# Mutating a minibinder against a DUF309 protein

The target is a bacterial DUF309 domain-containing protein.

Target sequence: MPYKGIFSPSHEQIAAACLKPLHPEAERGLRLYNQAKYFQAHEALENAWHAEQEPDRRLYQGILQAGIAFMHARNGYANGVFSMYARCRRWLAPWPDHCRTIDLGKLKSDLRVLVDSVTTLGPNHIQELDPNLFTKISRV

Starting binder sequence: MSRIQREIVEILERFLYDPEFTQEDAVREIVRRLREHGLSLEEAFELAEFVEDYFGREGYVKAKEAQEVFEILLVAYEYDLEARAR

The predicted pose of the binder on its target:
């Protein structure tokens, strides 16, 4: 279901969405993500994405794309890191730092640090990434 | 198509079909054009959807490569905009 235009839910939509509980598949997805099982995490988060309505579903899309960016970094695909970072930024940008018990502020910051590191190393040296960059999603 | 859309298509087609025109060349050229047109980062992201649609049409064997290059250059454009911020 393509979303046309800038993703800009109202402040009221954001506030209401962030008070809701995580979908059970998203709960499972975050546990898998924190085990660095990024592919399995993306499948669970994709299920959560398809189970919810706009704008709430884009929260899960953003998180699963963040996980894919980390997966590409682990697999040595610098272009995939940049491409997936660009995609997930769109979906994550309007959400506040805390939403549905997730520390999104930390996730956004950790993603940017990953991208900065790949940029600094250069695409041919991505195997030299600091393993500490592969952080966990924090709950609040 | 808008003027910026036509310019992007021309540069990406050159990337796809001119073996001497590198990914770095395409990134540099398009970032310059986005800057000249004064696009916000959000407006530039809307162009990524245009690129996906345009190059996804039948006849562009390497459509995924054009889309990926455009997404990569959005990261470069983000850094460029940040460097100019106060």
């Amino acid at each position: 279901m393509p979303y046309k235009g800038i993703f800009s839910p109202s402040h009221e939509q954001i506030a209401a969405a962030c008070l809701k509980p995580l979908h059970p598949e998203a709960e499972r997805g975050l546990r898998l993500y924190n085990q660095a099982k990024y592919f399995q995490a993306h499948e669970a988060l994709e299920n959560a994405w398809h189970a919810e309505q706009e704008p709430d579903r884009r929260l899960y899309q953003g998180i699963l794309q963040a996980g894919i960016a980390f997966m590409h970094a682990r697999n040595g695909y610098a272009n995939g890191v940049f491409s997936m970072y660009a995609r997930c930024r769109r979906w994550l940008a309007p959400w506040p730092d805390h939403c549905r018990t997730i520390d999104l502020g930390k996730l956004k910051s950790d993603l940017r640090v990953l991208v900065d590191s790949v940029t600094t190393l250069g695409p041919n040296h991505i195997q030299e990434l600091d393993p500490n960059l592969f952080t966990k999603i924090s709950r609040v | 198509m808008s003027r910026i859309q036509r310019e992007i298509v021309e540069i990406l087609e050159r990337f796809l079909y001119d073996p001497e025109f590198t990914q770095e060349d395409a990134v540099r050229e398009i970032v310059r054009r986005l800057r000249e047109h004064g696009l916000s980062l959000e407006e530039a992201f809307e162009l990524a959807e245009f690129v996906e649609d345009y190059f996804g049409r039948e006849g562009y064997v390497k459509a995924k490569e054009a889309q990926e290059v455009f997404e990569i250059l959005l990261v470069a454009y983000e850094y460029d905009l940040e460097a100019r911020a106060r």

Every structure and outcome here is a computed prediction, and none has been tested by experiment.

## The contact helices

We begin with three binder mutations: Q23->D, F45->T and E78->D. Q23 hydrogen-bonds to the target's N79, and F45 rests against its A86 and R89. E78 hydrogen-bonds to the target's Y85 and forms salt bridges with R89 and R112.

Predicted affinity decreases sharply, and the model cannot place the binder with confidence. The shorter aspartates may fall short of their partners, but we can't single out any one mutation. We keep the starting design.

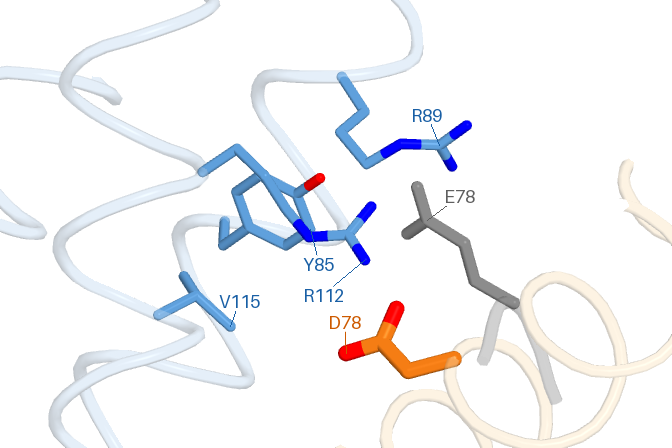
E78->D overlaid on the earlier pose near target Y85, R89 and R112, with the old side chain gray, the new one orange and target residues blue. Here and below, any dashes link polar atoms that lie close in one sampled model; the discussion ignores those that don't recur across predictions.

The next step is F45->D alone, replacing the helix 3 ring that lies against the target's A86 and R89.

This is predicted to improve binding greatly, and it becomes the best design so far. D45 forms a salt bridge with the target's R89. The likely lesson is that this arginine-rich surface gains more from an opposite charge than from a hydrophobic cover.

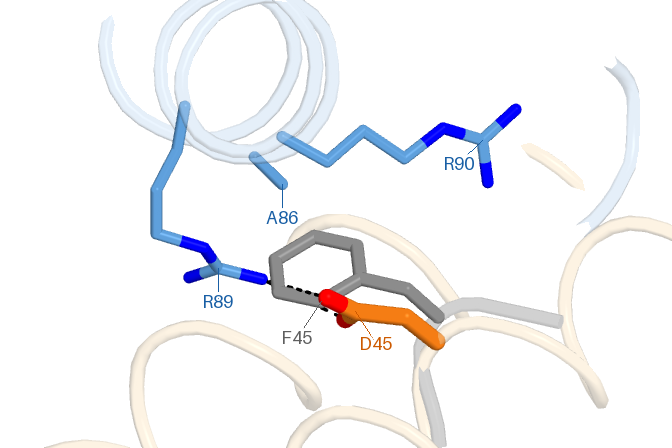
F45->D beside target A86, R89 and R90.

With D45 in place, we try E49->Q, E68->R and Y79->F. E49 touches the target's K4 and hydrogen-bonds to the backbone of G5, while E68 hydrogen-bonds to the target's Y77. The binder's Y79 lies against target R112 and T119 and hydrogen-bonds to D116.

By the model, this variant is far less likely to bind, and no reliable pose emerges. It gives up two acids and the tyrosine hydroxyl, any of which could matter.

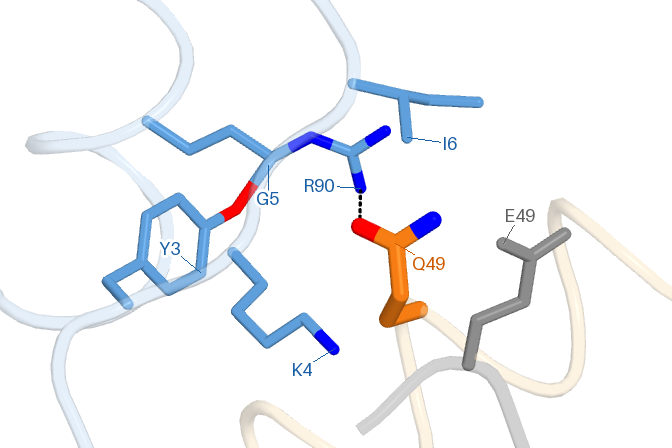
E49->Q near target K4, G5 and R90.

Now consider E42->Y, E52->K and E71->Y. E42 sits against the target's I6, and E52 has no lasting contact. E71 hydrogen-bonds to the target's S83 and pairs with R87.

The combination badly underperforms in silico, leaving the binder's position uncertain. Tyrosine cannot make the salt bridge to R87, and the binder as a whole becomes less negative. Both may count against it on a basic surface.

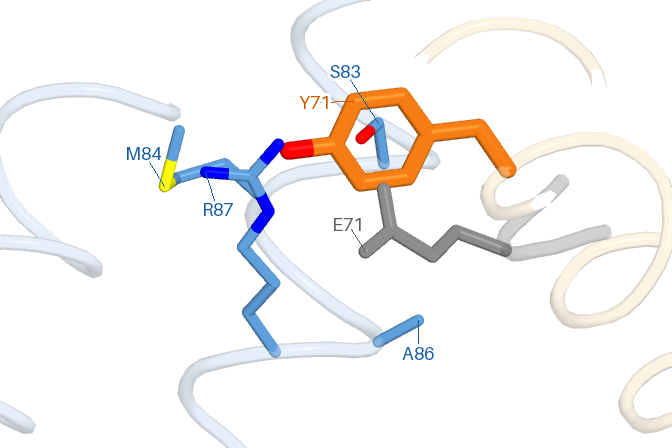
E71->Y, overlaid on the earlier pose, by target S83, A86 and R87.

What about Q23->A, I72->T and V75->W? Q23 supplies the hydrogen bond to the target's N79. On helix 4, I72 touches target N79 and F82, and V75 touches F82 and Y85.

Together they are predicted to be strongly deleterious, and the model settles on no clear complex. Tryptophan may be too large for the space valine fills, although the missing amide and the more polar threonine are also candidates.

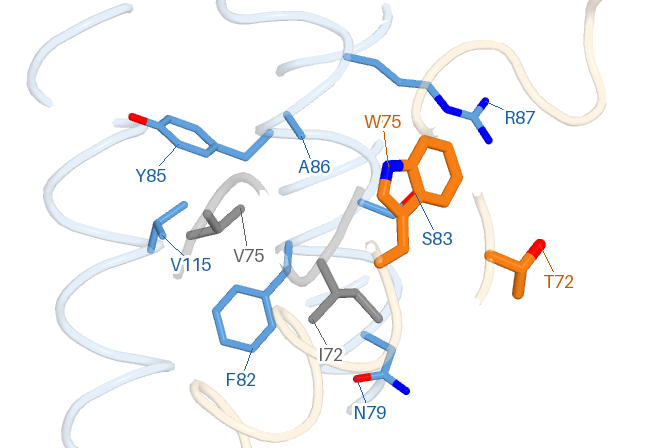
V75->W and I72->T, overlaid on the earlier pose, near target N79, F82 and Y85.

## Along helix 4

Here we make just Y79->R. Recall that this binder tyrosine lies against the target's R112 and T119 and hydrogen-bonds to D116.

Predicted affinity decreases. R79 forms a salt bridge with the target's D116 and a hydrogen bond to T119, but it also puts positive charge close to R112. Meanwhile the binder's E78 loses its bridge to R112, and E49 leaves the target's K4. In this setting, the repulsion and lost contacts seem to outweigh the new pairing.

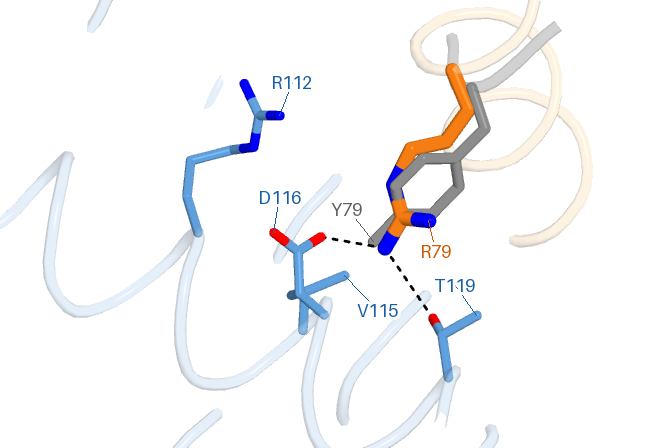
Y79->R among target R112, D116 and T119.

At the same position, Y79->L offers a nonpolar side chain to the target's R112, D116 and T119.

The mutation is predicted to impair binding. Leucine only grazes these residues and cannot hydrogen-bond to D116, which suggests that the site rewards reach and a polar tip. Tyrosine stays in the best design so far.

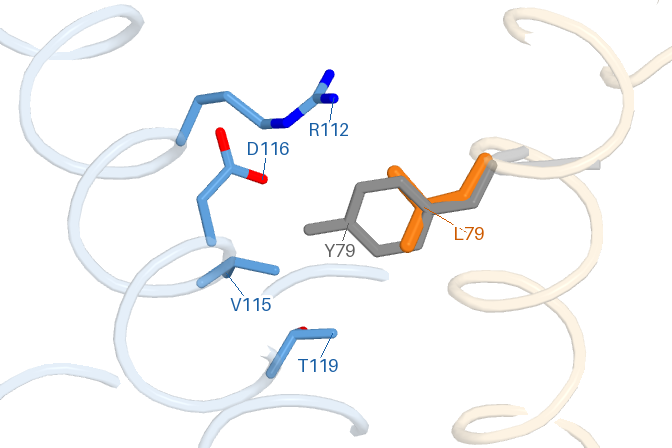
Y79->L with target R112, D116 and T119.

This step combines E42->V, E71->Y and L74->W. E42 touches the target's I6, E71 engages its S83 and R87, and L74 just brushes its A86 and R89.

The model rates binding as much less likely and finds no dependable arrangement. As in the earlier variant with Y71, the acid facing R87 is gone, and two large rings could crowd the target's helix. Neither effect is tested separately.

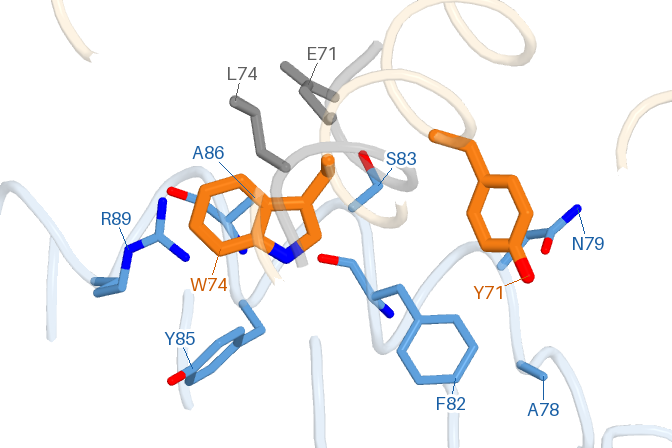
E71->Y and L74->W, overlaid on the earlier pose, near target S83, A86 and R89.

## Along helix 3

We turn to F50->R, at a binder position that has no steady contact with the target.

Predicted affinity falls steeply, and the pose becomes uncertain. The contacts don't explain this. An indirect effect on the binder's own packing or charge is possible, but we see it here in only one sequence background.

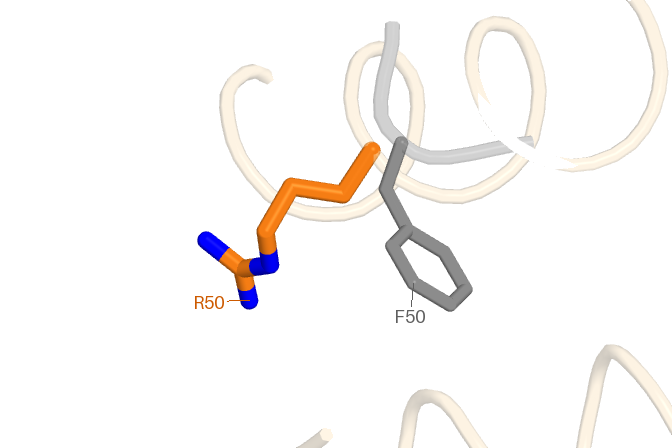
F50->R, overlaid on the earlier pose, with no target residue close enough to draw.

Next come E42->M, E49->D and E82->Q. E42 and E49 meet the target's N-terminal loop, at I6 and at K4 and G5 respectively. The binder's E82 forms a salt bridge with target R112.

These mutations are predicted to impair binding severely, with no convincing pose. Glutamine lacks the charge for the R112 bridge, and aspartate may not reach the loop backbone. The cost could be shared among all three.

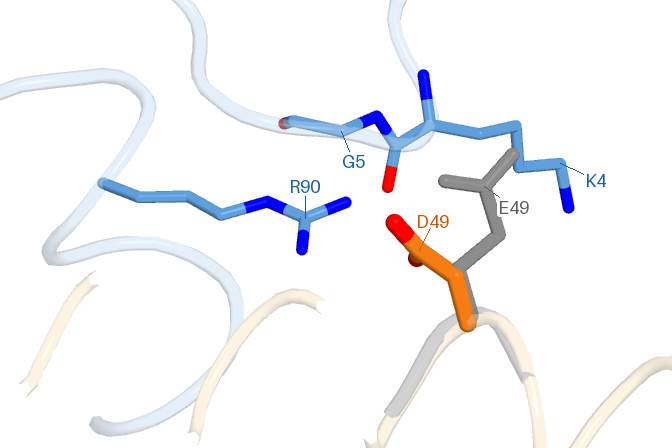
E49->D, overlaid on the earlier pose, near target K4, G5 and R90.

With D45->W, a large aromatic replaces the aspartate that pairs with the target's R89.

The variant underperforms the best design so far in silico. W45 does lie against the target's A86, R87 and R90, but the salt bridge is gone, and the binder's L41 no longer touches R89. Broader packing apparently fails to make up for the charge.

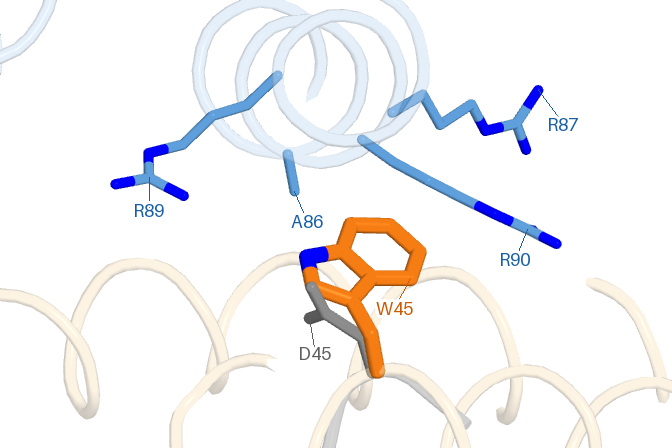
D45->W beside target A86, R87, R89 and R90.

Take L41->Y, E46->L and E49->W together. L41 rests on the target's R89 and E46 on its I6, while E49 touches K4 and hydrogen-bonds to the G5 backbone.

The model predicts a large loss of affinity and cannot say where the binder sits. This face of helix 3 becomes bulkier and less acidic, which may suit it poorly to a loop offering backbone groups and a lysine.

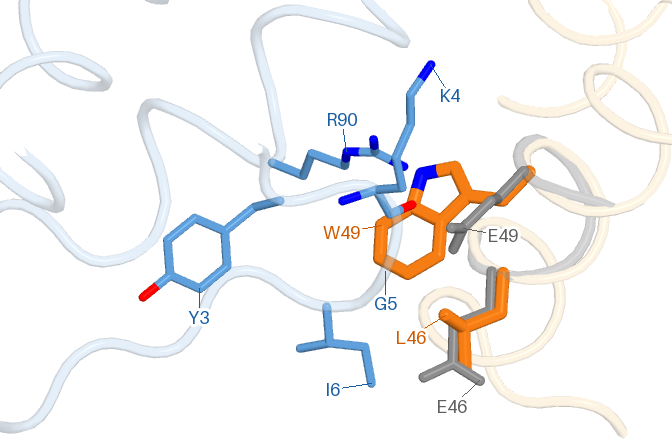
E49->W and E46->L, overlaid on the earlier pose, along target K4, G5 and I6.

Another step brings D45->V, E68->L and I72->T. Their present partners on the target are R89 for the D45 salt bridge, Y77 for the E68 hydrogen bond, and N79 and F82 for I72.

The set is predicted to be highly deleterious, and no trustworthy complex forms in the model. Losing D45 probably contributes, given the single mutations there, but leucine also gives up the hydrogen bond and threonine offers less nonpolar surface.

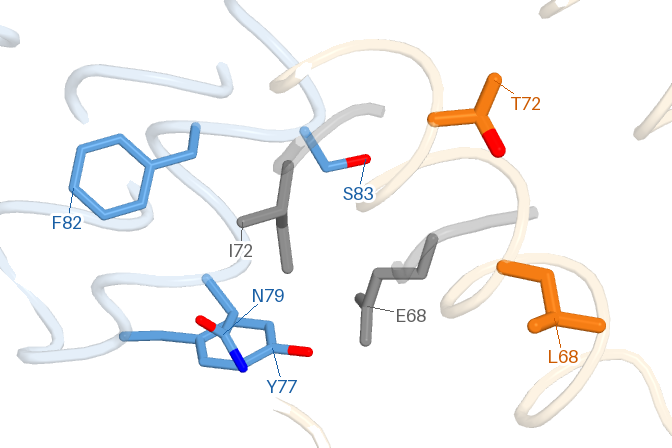
I72->T and E68->L, overlaid on the earlier pose, near target Y77, N79 and F82.

Then we have E42->L, E46->T and I72->D. Both glutamates lie against the target's I6, and I72 lies against its N79 and F82.

This design is much less likely to bind, by the model, and its placement is unresolved. Aspartate against a phenylalanine ring would shed water without gaining a charged partner. That is a plausible cost, though the helix 3 mutations may matter too.

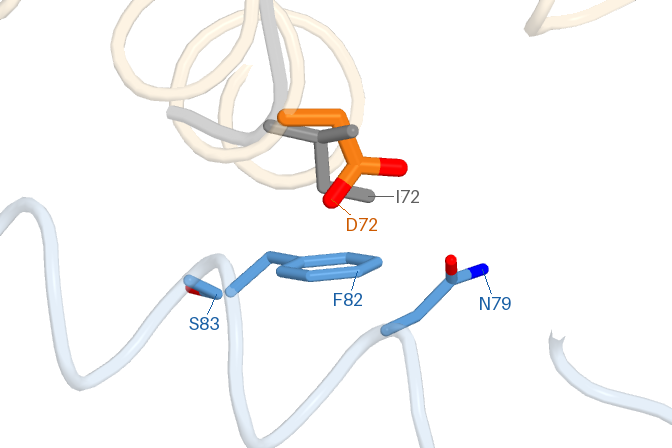
I72->D, overlaid on the earlier pose, by target N79, F82 and S83.

D45->K reverses the charge of the residue that pairs with the target's R89.

Predicted affinity decreases dramatically, and the model loses the pose. Lysine would probably be repelled by the target's R89 and R90. The single mutations agree: the acid does best, the aromatics do less well, and the base is strongly disfavored. We keep D45.

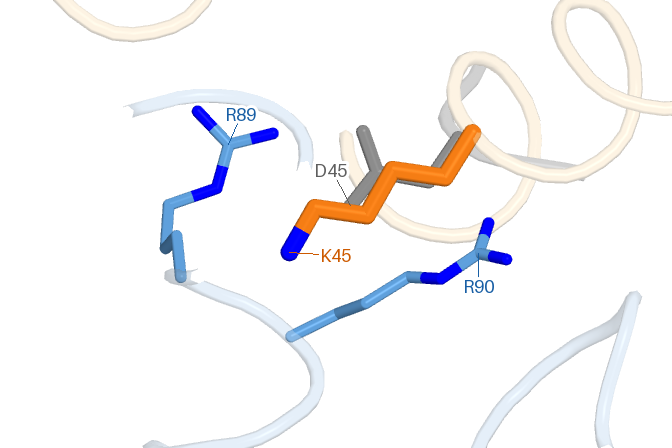
D45->K, overlaid on the earlier pose, facing target R89 and R90.

## Helix 4 and the surrounding positions

Our next mutations are E71->D, L73->A and Y79->R. E71 engages the target's S83 and R87, and L73 has no lasting target contact. Y79 still touches target R112, T119 and D116.

The combination is predicted to improve binding, and all three join the best design so far. D71 keeps the hydrogen bond to S83 and the bridge to R87, while A73 makes no steady contact. R79 pairs with D116, again close to R112. Elsewhere, the binder's E52 gains a bridge to target R87, V75 meets A86, and E49 leaves K4.

Perhaps the shorter acid lets the binder settle a little differently. Y79->R alone was unfavorable, so its effect may depend on context, or the other mutations may offset it.

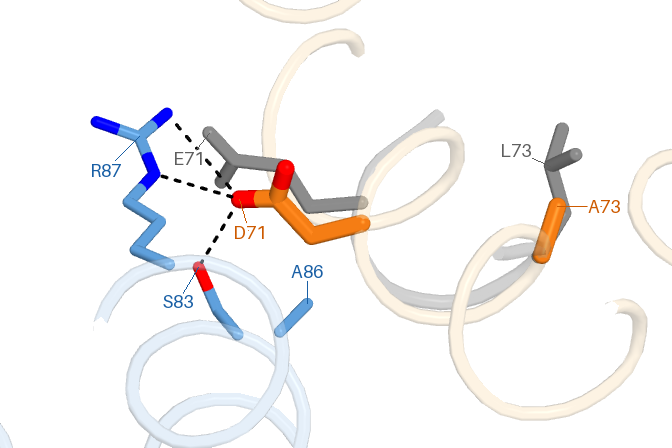
E71->D and L73->A near target S83, A86 and R87.

On that background we add T22->S, F50->R and L74->I. Neither T22, in a loop, nor F50 makes steady contact with the target, and L74 only skims its A86 and R89.

This variant outperforms its parent in silico and becomes the best design so far. S22 and R50 have no steady contacts either, and I74 just grazes R89. The binder's E49 gains a hydrogen bond to the target's Y3 backbone, while E78 stops packing on R89 but keeps that salt bridge.

These shifts don't clearly explain the gain. Notice that F50->R, so costly alone in the earlier design, is accommodated in this one.

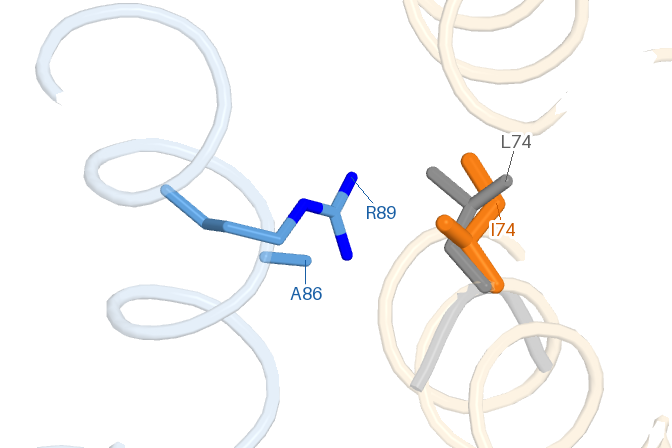
L74->I near target A86 and R89.

We move on to E49->L, R79->Q and E82->F. E49 now touches the target's P2, hydrogen-bonds to the Y3 backbone and pairs with R90. The binder's R79 and E82 pair with target D116 and R112 respectively.

The mutations are predicted to impair binding heavily, and the model offers no firm pose. Each removes a charge used in a salt bridge, and easing the repulsion near R112 is apparently too little compensation.

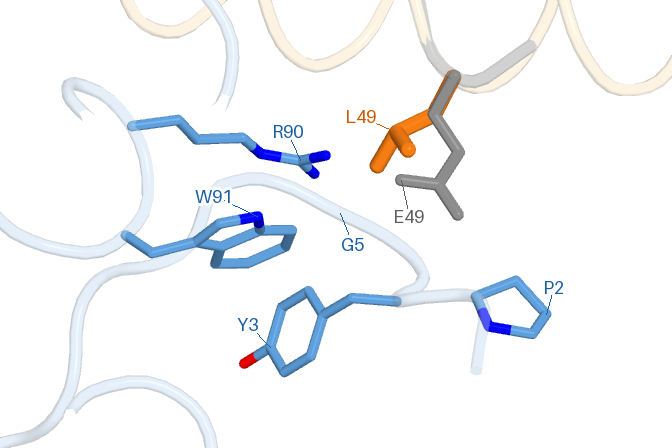
E49->L, overlaid on the earlier pose, near target P2, Y3 and R90.

Now E43->R, E46->L and I72->L. E43 makes only glancing contact with the target's I6, E46 lies against its G5, and I72 touches its N79.

Predicted affinity drops substantially, so none is kept. R43 and L46 have much the same contacts as before, and L72 adds the target's F82. The binder's D71 and I74 also reach target A86. However, E49 leaves P2, and E78 loses its bridge to R89. That loss and the reduced negative charge may outweigh the extra packing.

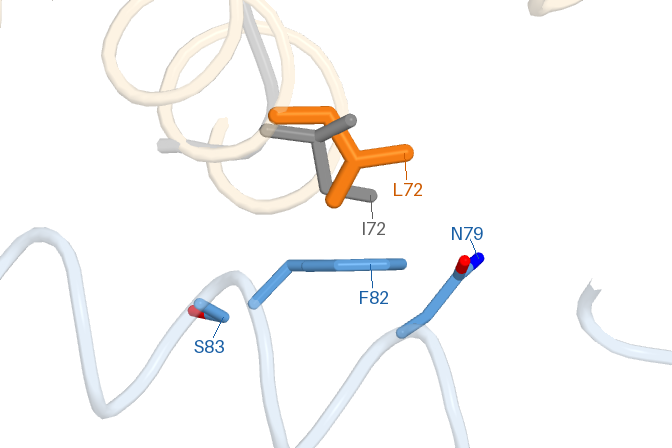
I72->L beside target N79, F82 and S83.

## The whole interface

The best design overall carries T22->S, F45->D, F50->R, E71->D, L73->A, L74->I and Y79->R. It far outperforms the starting design in silico, and its interface is predicted with confidence.

Final binder sequence: MSRIQREIVEILERFLYDPEFSQEDAVREIVRRLREHGLSLEEADELAERVEDYFGREGYVKAKEAQEVFDIAIVAYERDLEARAR

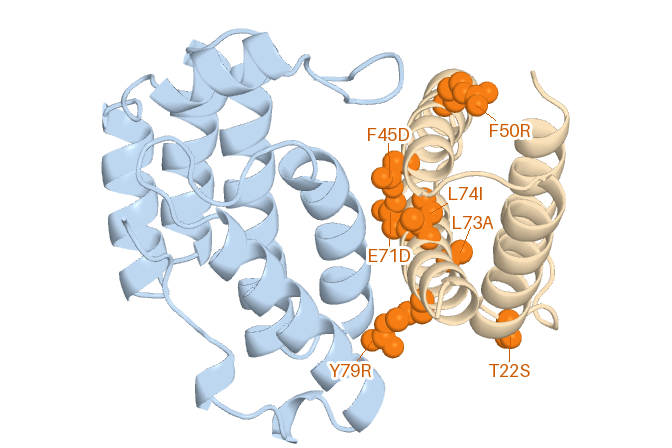
The final complex, with the target pale blue, the binder pale orange and side chains that differ from the start as orange spheres.

So what does this target want? Above all, the predictions favor acids facing its arginines. The clearest case is the binder's D45 against target R89. The binder's E49 pairs with R90, E52 and D71 with R87, E78 with R89, and E82 with R112, though these acids were never mutated on their own.

Between the charges, the favored design keeps modest nonpolar side chains: V75 against the target's F82, Y85 and A86, I72 against N79, and L41 against R89. Its Q23 and E68 hydrogen-bond to target N79 and Y77, while E42, E46 and E49 line the target's N-terminal loop. At binder position 79, the model appears to prefer a long side chain with a polar tip that reaches target D116, either tyrosine or, in suitable company, arginine.

The predictions argue against a positive charge at binder position 45, against trading paired acids for hydrophobic groups and, more tentatively, against large rings at 71, 74 and 75. They also suggest judging mutations in context, since F50->R and Y79->R each lower predicted affinity alone, yet both belong to the best design.